Designing a minibinder against a Syntrophus hemerythrin domain protein

Our target is a hemerythrin HHE cation binding domain-containing protein from Syntrophus, or possibly one domain of it. The site is mostly helical, a surface of aliphatic and aromatic side chains mixed with charged ones.

Target sequence: MELKVPQTLRFEHLELREQLYALTKEDNDLGAAARAVMELFYMHAIKEEERVLPALQVLPQLAEGQIADSMKSLEDIAADLKGGLYEELFEDHRTLVTALREISKAALVLGRKGEVKFVDRFILHAQMEEEILYPAAKVAAEYFLLLMQCKEREG

The starting minibinder, 77 residues long: RRRLTRTEEALKKRFGFDDEQIERFREAFRNPGSEEAEEILREVIRNLLKVVLEALGMEVPEELMEDFEEFLERLRQ

The predicted pose of the binder on its target:
């Protein structure tokens, strides 16, 4: 059993990727800005999808005090977040938001309101990650480590 | 008296914890394994779950809310 990013998050990331990819094909300033964003987003998304967001999958089990073999990766998630990944993800977002705003600028010049709304949605998604999802994943992983320590002491 | 970590700021701002709950959270990490530590940590995790589901646009069914109270009673067994 492996931990996976919750399905709703996977769908949101897929939708953002698909809309961004369509923009990267344009031969104009909008396309150039979109390609810059895609370059940044690709590696950022892999980091969070593999090393952070899977912790959210097991919140219900953790709330019950349950530990399972599938949760073993939470040790790595906690170690990564403590070792600098947490701060790295926030820095990724500052860089990404700057690049996303270049899409909005190009879209405004071209009179393309839909792409401005897309950028707004993308930025709100990043903000939700910083304010809710990353802290939740960090606490979940840290709680798992404490729960493991408590179970060892009972044994 | 102590500065809030980034996680503790999120707990207050987005998860609704007050200063007393933050201090209990801090104490739980200093003294893991106590009944009090386990209680506050489960409370934190349940609040995280609720807020995460809401942020993802997922409904929390009334049955789950009722089951949540029954879940708490089963934990006391």
């Amino acid at each position: 059993m492996e931990l996976k990013v919750p399905q709703t998050l996977r769908f949101e990331h897929l939708e953002l990727r698909e809309q961004l990819y369509a923009l990267t094909k344009e031969d104009n300033d909008l396309g150039a800005a979109a390609r810059a964003v895609m370059e940044l987003f690709y590696m950022h998304a892999i980091k969070e999808e593999e090393r952070v967001l899977p912790a959210l999958q097991v919140l219900p089990q953790l709330a019950e005090g349950q530990i399972a073999d599938s949760m073993k990766s939470l040790e790595d998630i906690a170690a990564d977040l403590k070792g600098g990944l947490y701060e790295e993800l926030f820095e990724d977002h500052r860089t990404l938001v700057t690049a996303l705003r270049e899409i909005s600028k190009a879209a405004l010049v071209l009179g393309r309101k839909g792409e401005v709304k897309f950028v707004d949605r993308f930025i709100l998604h990043a903000q939700m990650e910083e304010e809710i999802l990353y802290p939740a994943a960090k606490v979940a992983a840290e709680y798992f480590l404490l729960l493991m320590q408590c179970k060892e002491r009972e044994g | 008296r102590r500065r809030l970590t980034r996680t503790e700021e999120a707990l207050k701002k987005r998860f609704g914890f007050d200063d007393e709950q933050i201090e209990r959270f801090r104490e739980a990490f200093r003294n893991p394994g106590s009944e009090e530590a386990e209680e506050i940590l489960r409370e934190v995790i349940r609040n995280l779950l609720k807020v995460v589901l809401e942020a993802l646009g997922m409904e929390v069914p009334e049955e789950l809310m009722e089951d949540f109270e029954e879940f708490l009673e089963r934990l006391r067994q």

Every structure and every effect on binding here comes from a prediction model, so treat them as plausible estimates that nobody has measured. Each design makes replacements in the template, meaning the best binder so far.

Arg6, in the binder's first helix, lies against the target's Tyr86 and Phe90. What happens if we change arginine 6 to valine?

Result: The replacement is predicted to weaken binding, and Arg6 stays. The design cannot be placed reliably on the target. Perhaps valine is too short to reach those rings.

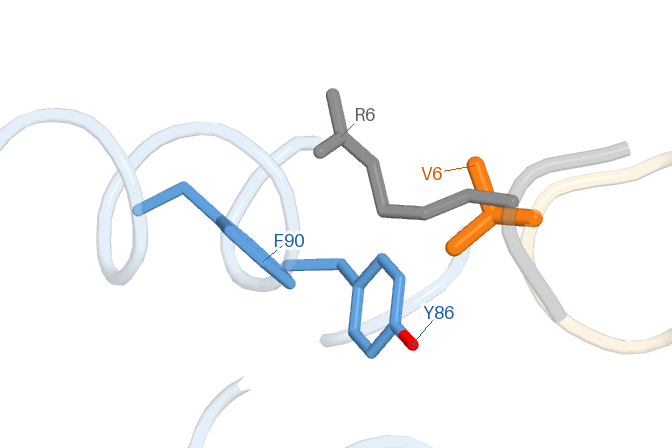
Arginine 6 to valine, laid onto the template's pose, with the old side chain gray, the new one orange, and target Tyr86 and Phe90 blue. These views use one predicted model apiece and draw its polar contacts as dashes; a bond that most other predictions lack is treated as absent in the text.

Leu41, in the binder's third helix, touches target Tyr143. What do you expect from leucine 41 to isoleucine?

Result: This is expected to help, and the design becomes the template. Ile41 still meets Tyr143, and binder Arg42 now joins it. Moving the side chain's branch may let both fit better around the ring.

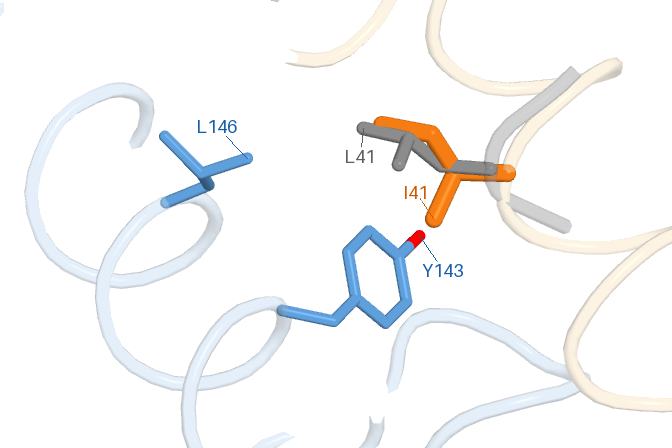
Leucine 41 to isoleucine, beside target Tyr143 and Leu146.

Staying at that contact with target Tyr143, how about isoleucine 41 to asparagine?

Result: Binding is predicted to weaken greatly, so we keep Ile41. No dependable complex emerges. A polar amide is probably a poorer partner for the ring than either hydrocarbon.

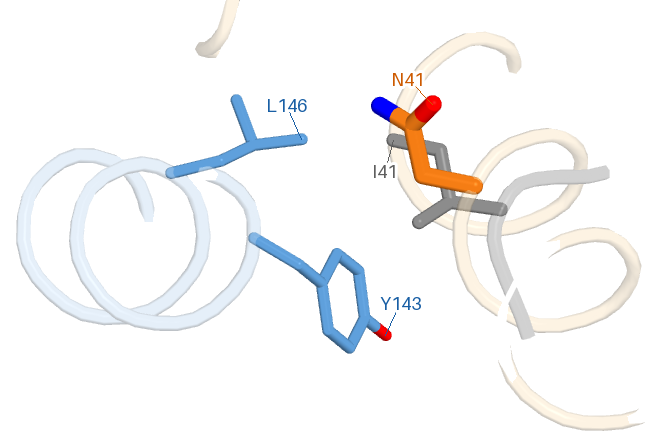
Isoleucine 41 to asparagine, beside target Tyr143 and Leu146.

Binder Arg42 rests against target Ala63, Glu64 and Tyr143. What does arginine 42 to phenylalanine do?

Result: It is expected to hurt badly, and we discard it. The binder's position becomes uncertain. A rigid, neutral ring may be no substitute for a flexible, positive side chain beside a glutamate.

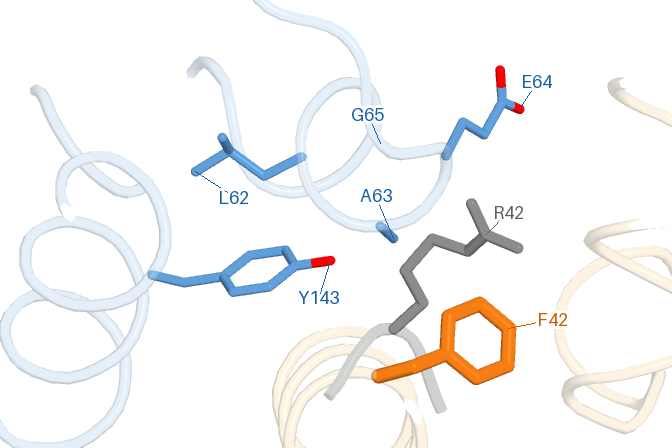
Arginine 42 to phenylalanine, with target Ala63, Glu64 and Tyr143.

Farther along the third helix, binder Ile45 touches target Leu62, Ala63 and Tyr143, while binder Leu56 touches target Leu9 and Met128. What if we combine isoleucine 45 to tryptophan with leucine 56 to arginine?

Result: The pair is predicted to weaken binding sharply, and neither is kept. There is no trustworthy arrangement to inspect. Crowding by tryptophan, a charge on a nonpolar patch, or both could be responsible.

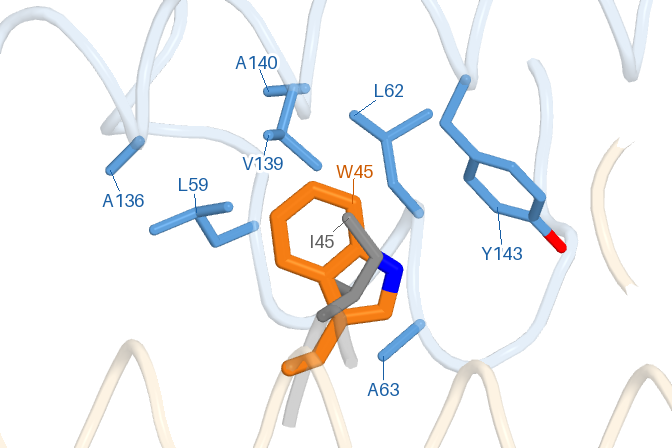
Isoleucine 45 to tryptophan, among target Leu59, Leu62, Ala63, Val139 and Tyr143.

Leu49, on the same binder helix, sits on target Leu59 and Pro60. How does leucine 49 to tryptophan fare?

Result: It is predicted to strengthen binding, giving us a new template. Trp49 retains both partners and reaches target Val5. Binder Val52 and Leu56 also meet Val5, and binder Met58 meets target Lys4. The broad ring seems to extend the nonpolar interface toward the start of the target chain.

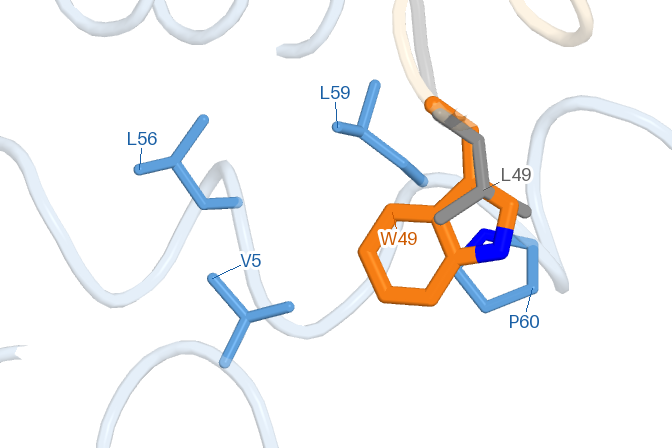
Leucine 49 to tryptophan, with target Val5, Leu59 and Pro60.

Next door, binder Leu48 covers target Ala136 and Val139. What follows from leucine 48 to glutamate?

Result: This is expected to hurt a great deal, so Leu48 remains. Glu48 touches only Ala136, and the binder shifts, its Thr7 leaving target Pro135 and its Arg14 losing a salt bridge to target Glu131. The likely cost is stripping water from a carboxylate against a nonpolar surface.

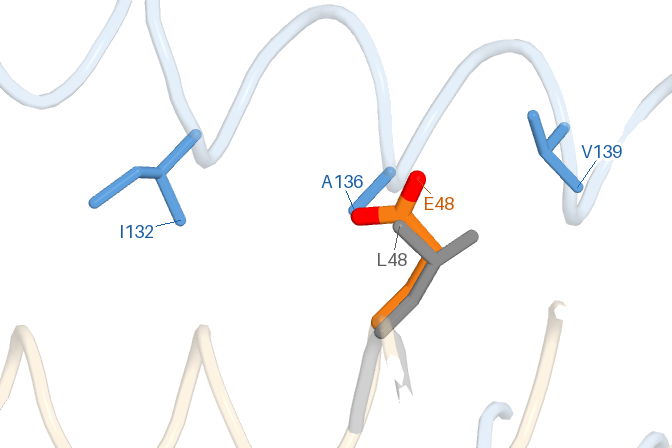
Leucine 48 to glutamate, with target Ile132, Ala136 and Val139.

Return to binder Trp49, which spans target Val5, Leu59 and Pro60. What about tryptophan 49 to alanine?

Result: The prediction is weaker binding, and tryptophan stays. Ala49 still touches Leu59 and Pro60, but both it and binder Val52 miss target Val5, and binder Arg46 loses its hydrogen bond to the backbone of target Ala63. Like the comparison with leucine, this suggests that tryptophan's reach matters.

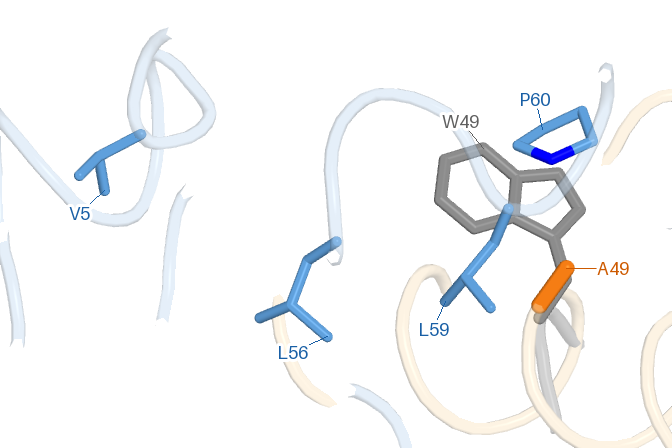
Tryptophan 49 to alanine, with target Val5, Leu59 and Pro60.

In the binder's second helix, Phe29 leans on target Glu142, Tyr143 and Leu146. How would you judge phenylalanine 29 to tyrosine?

Result: The added hydroxyl is predicted to weaken binding substantially, and we retain Phe29. Tyr29 hydrogen bonds to Glu142 but leaves Tyr143, and binder Arg46 loses its bond to target Ala63. The new hydrogen bond apparently does not repay the disturbed packing.

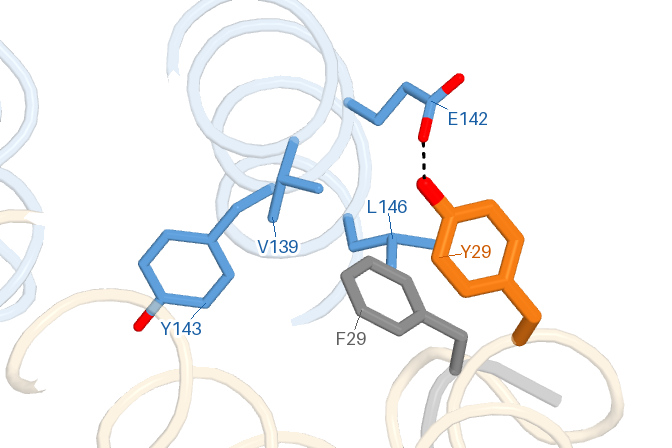
Phenylalanine 29 to tyrosine, with target Glu142, Tyr143 and Leu146.

Binder Phe25 touches target Val139, and binder Trp49 touches target Val5, Leu59 and Pro60. What comes of phenylalanine 25 to leucine together with tryptophan 49 to leucine?

Result: Together they are expected to hurt severely, and the template stands. Leu25 has no consistent partner, and Leu49 holds only Pro60. We have already seen tryptophan favored over leucine at 49, and losing the ring at 25 plausibly adds to the cost.

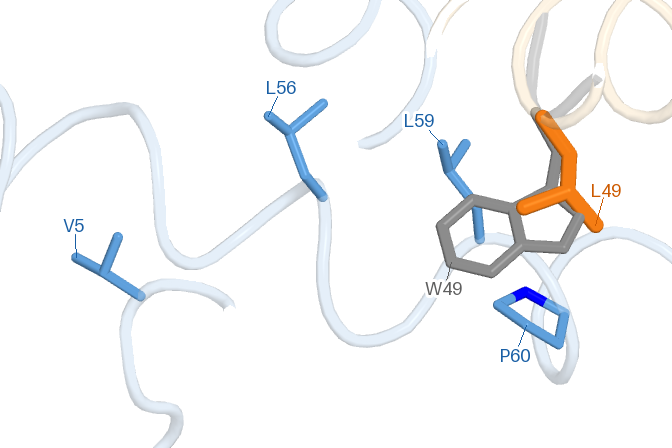
Tryptophan 49 to leucine, with target Val5, Leu59 and Pro60.

Arg14 in the binder's first helix forms a salt bridge with target Glu131, while Glu38 in its third grazes target Tyr143 and Leu147. Where do arginine 14 to isoleucine and glutamate 38 to aspartate take us?

Result: The combination is predicted to strengthen binding, and both enter the template. Ile14 only brushes target Glu131 and Ile132, and the salt bridges from binder positions 13 and 14 disappear, but Asp38 hydrogen bonds to Tyr143. The shorter acid may be better placed for that hydroxyl, though we cannot credit either replacement alone.

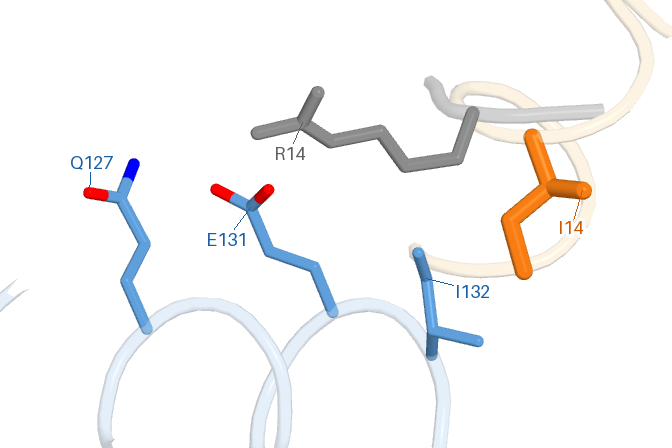
Arginine 14 to isoleucine, near target Gln127, Glu131 and Ile132.

Binder Ile14 now skims target Glu131 and Ile132, and binder Lys50 has no regular target contact. What is your guess for isoleucine 14 to asparagine with lysine 50 to arginine?

Result: Binding is predicted to weaken greatly, and we drop both. Asn14 touches Glu131 and hydrogen bonds to its backbone, Arg50 finds no lasting partner, and binder Arg42 loses a hydrogen bond to target Tyr143. That loss may matter, but this design cannot separate the replacements.

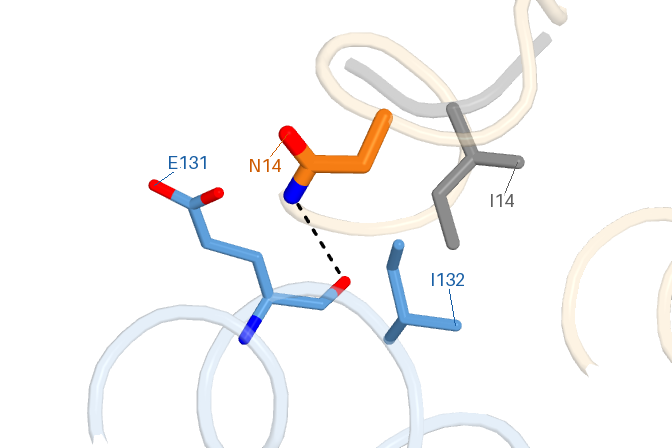
Isoleucine 14 to asparagine, near target Glu131 and Ile132.

Binder Ile41 contacts target Tyr143, whereas binder Asn47 makes no persistent contact with the target. How about isoleucine 41 to arginine plus asparagine 47 to threonine?

Result: This is expected to hurt considerably, leaving the template unchanged. No convincing placement appears. A charge at a packing position is one suspect, and threonine's modest liking for helices is another.

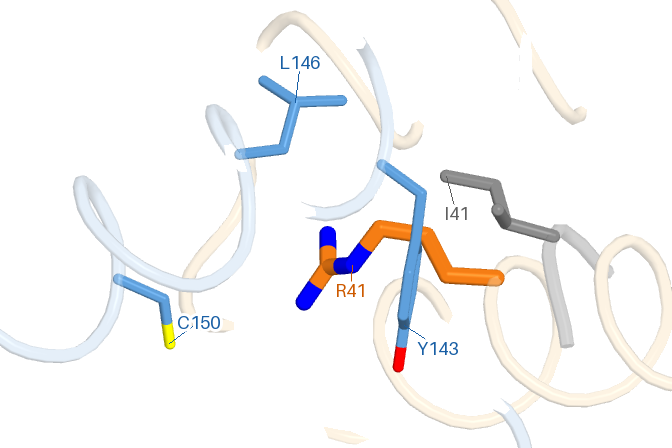
Isoleucine 41 to arginine, with target Tyr143, Leu146 and Cys150.

Consider again the binder's light contact with target Glu131 and Ile132. What does isoleucine 14 to asparagine do by itself?

Result: Even alone, it is predicted to weaken binding sharply, so Ile14 stays. The backbone hydrogen bond to Glu131 forms again, while binder Asp38 and Arg42 lose theirs to target Tyr143. Asparagine may unsettle the first helix or tilt the binder, and it needs no help from Arg50 to do harm.

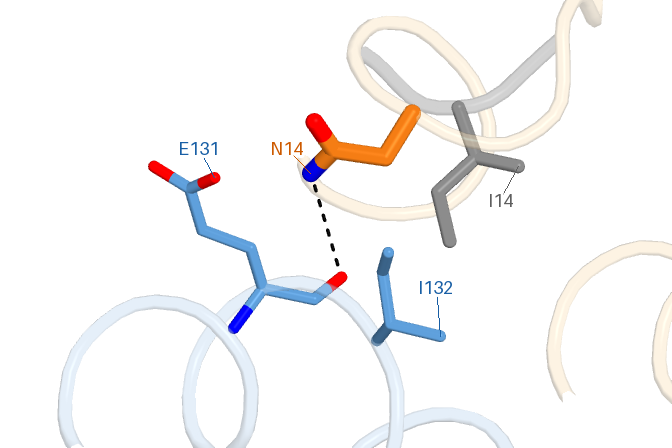
Isoleucine 14 to asparagine, beside target Glu131 and Ile132.

Back to binder Phe29, against target Glu142, Tyr143 and Leu146. What happens with phenylalanine 29 to asparagine?

Result: We expect it to hurt heavily, and Phe29 is kept. Asn29 scarcely reaches Leu146, and binder Phe25 comes away from target Val139. Taken with tyrosine, this suggests that the patch prefers a large side chain without polar groups.

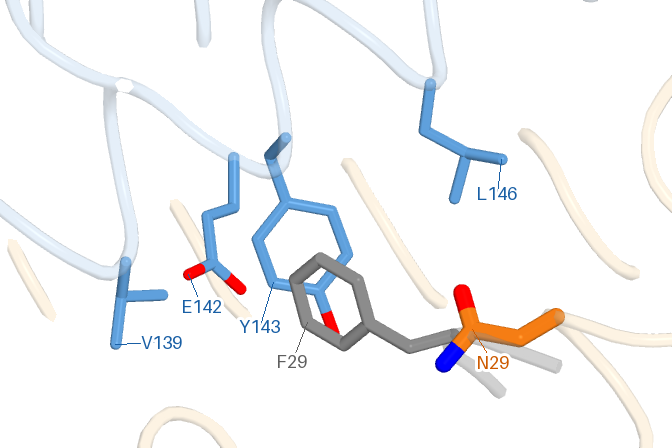
Phenylalanine 29 to asparagine, with target Val139, Glu142, Tyr143 and Leu146.

Gln21, in the binder's second helix, has no stable partner on the target. What would glutamine 21 to aspartate do?

Result: It is expected to help, and we carry it forward. Asp21 has no stable partner either, although binder Thr7 regains target Pro135. The effect may be indirect, and the contacts do not really explain it.

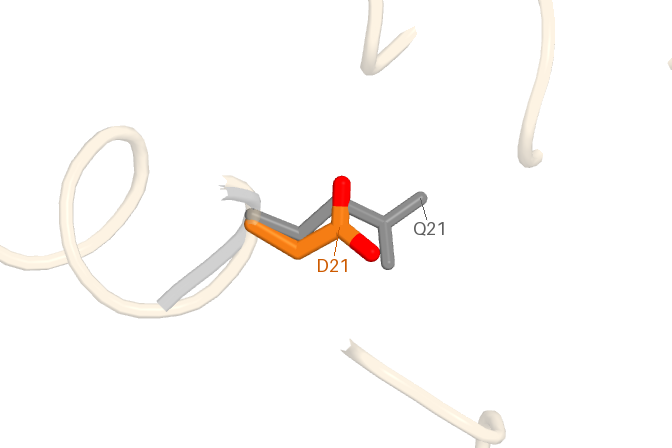
Glutamine 21 to aspartate, with no target residue near enough to draw.

Binder Ile41 still lies against target Tyr143. What about isoleucine 41 to arginine on its own?

Result: Binding is predicted to weaken drastically, and Ile41 remains. The binder adopts a different orientation, with Arg41 forming a salt bridge to target Glu131. As with asparagine, a polar side chain here seems unable to support the fit at Tyr143.

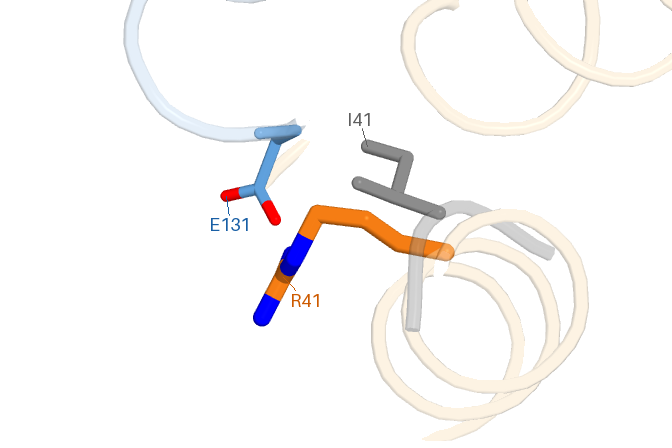
Isoleucine 41 to arginine, with target Glu131 and the template laid onto this design's pose.

The best design carries leucine 41 to isoleucine, leucine 49 to tryptophan, arginine 14 to isoleucine, glutamate 38 to aspartate and glutamine 21 to aspartate. Its interface is confidently modelled, and it is predicted to bind far more strongly than the starting binder.

Its sequence: RRRLTRTEEALKKIFGFDDEDIERFREAFRNPGSEEADEIIREVIRNLWKVVLEALGMEVPEELMEDFEEFLERLRQ

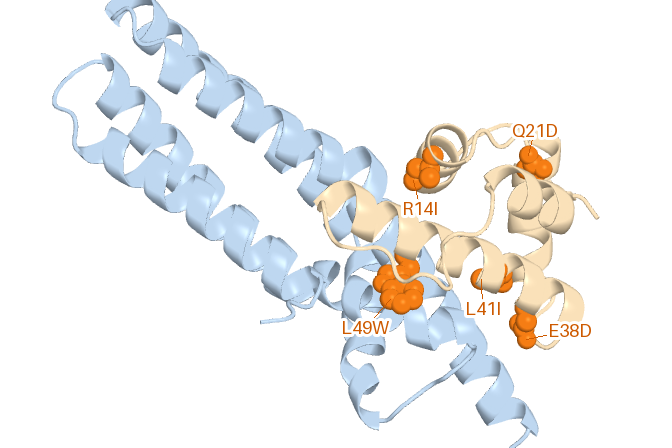
The whole final complex, with the target pale blue, the binder pale orange, and side chains that differ from the start as orange spheres.

So what does this target want from a binder? The predictions favor a nonpolar face along the binder's third helix: Ile41 against target Tyr143, Leu48 over target Ala136 and Val139, and a broad Trp49 on target Leu59 and Pro60. Trp49's own contact with target Val5 is absent from the final model, where binder Val52, Leu56 and Met58 cover that residue. From the second helix, they favor phenylalanine at 29 against target Glu142, Tyr143 and Leu146. Binder Phe25, Ile45 and Leu56 also look worth keeping, though each is replaced only alongside another residue.

Around that core, the predictions favor long, positive side chains at binder positions 6 and 42, with Arg6 by target Tyr86, Glu87 and Phe90, and Arg42 by target Glu64 and Tyr143. They also prefer the binder's Asp21, and its Ile14 and Asp38 as a pair, with Asp38 hydrogen bonding to target Tyr143.

They argue against polar or charged groups at binder positions 29, 41 and 48, a smaller side chain at 49, and asparagine at 14. A new hydrogen bond or salt bridge is no reason in itself to keep a replacement, because several designs gain one and are still predicted to bind far more weakly.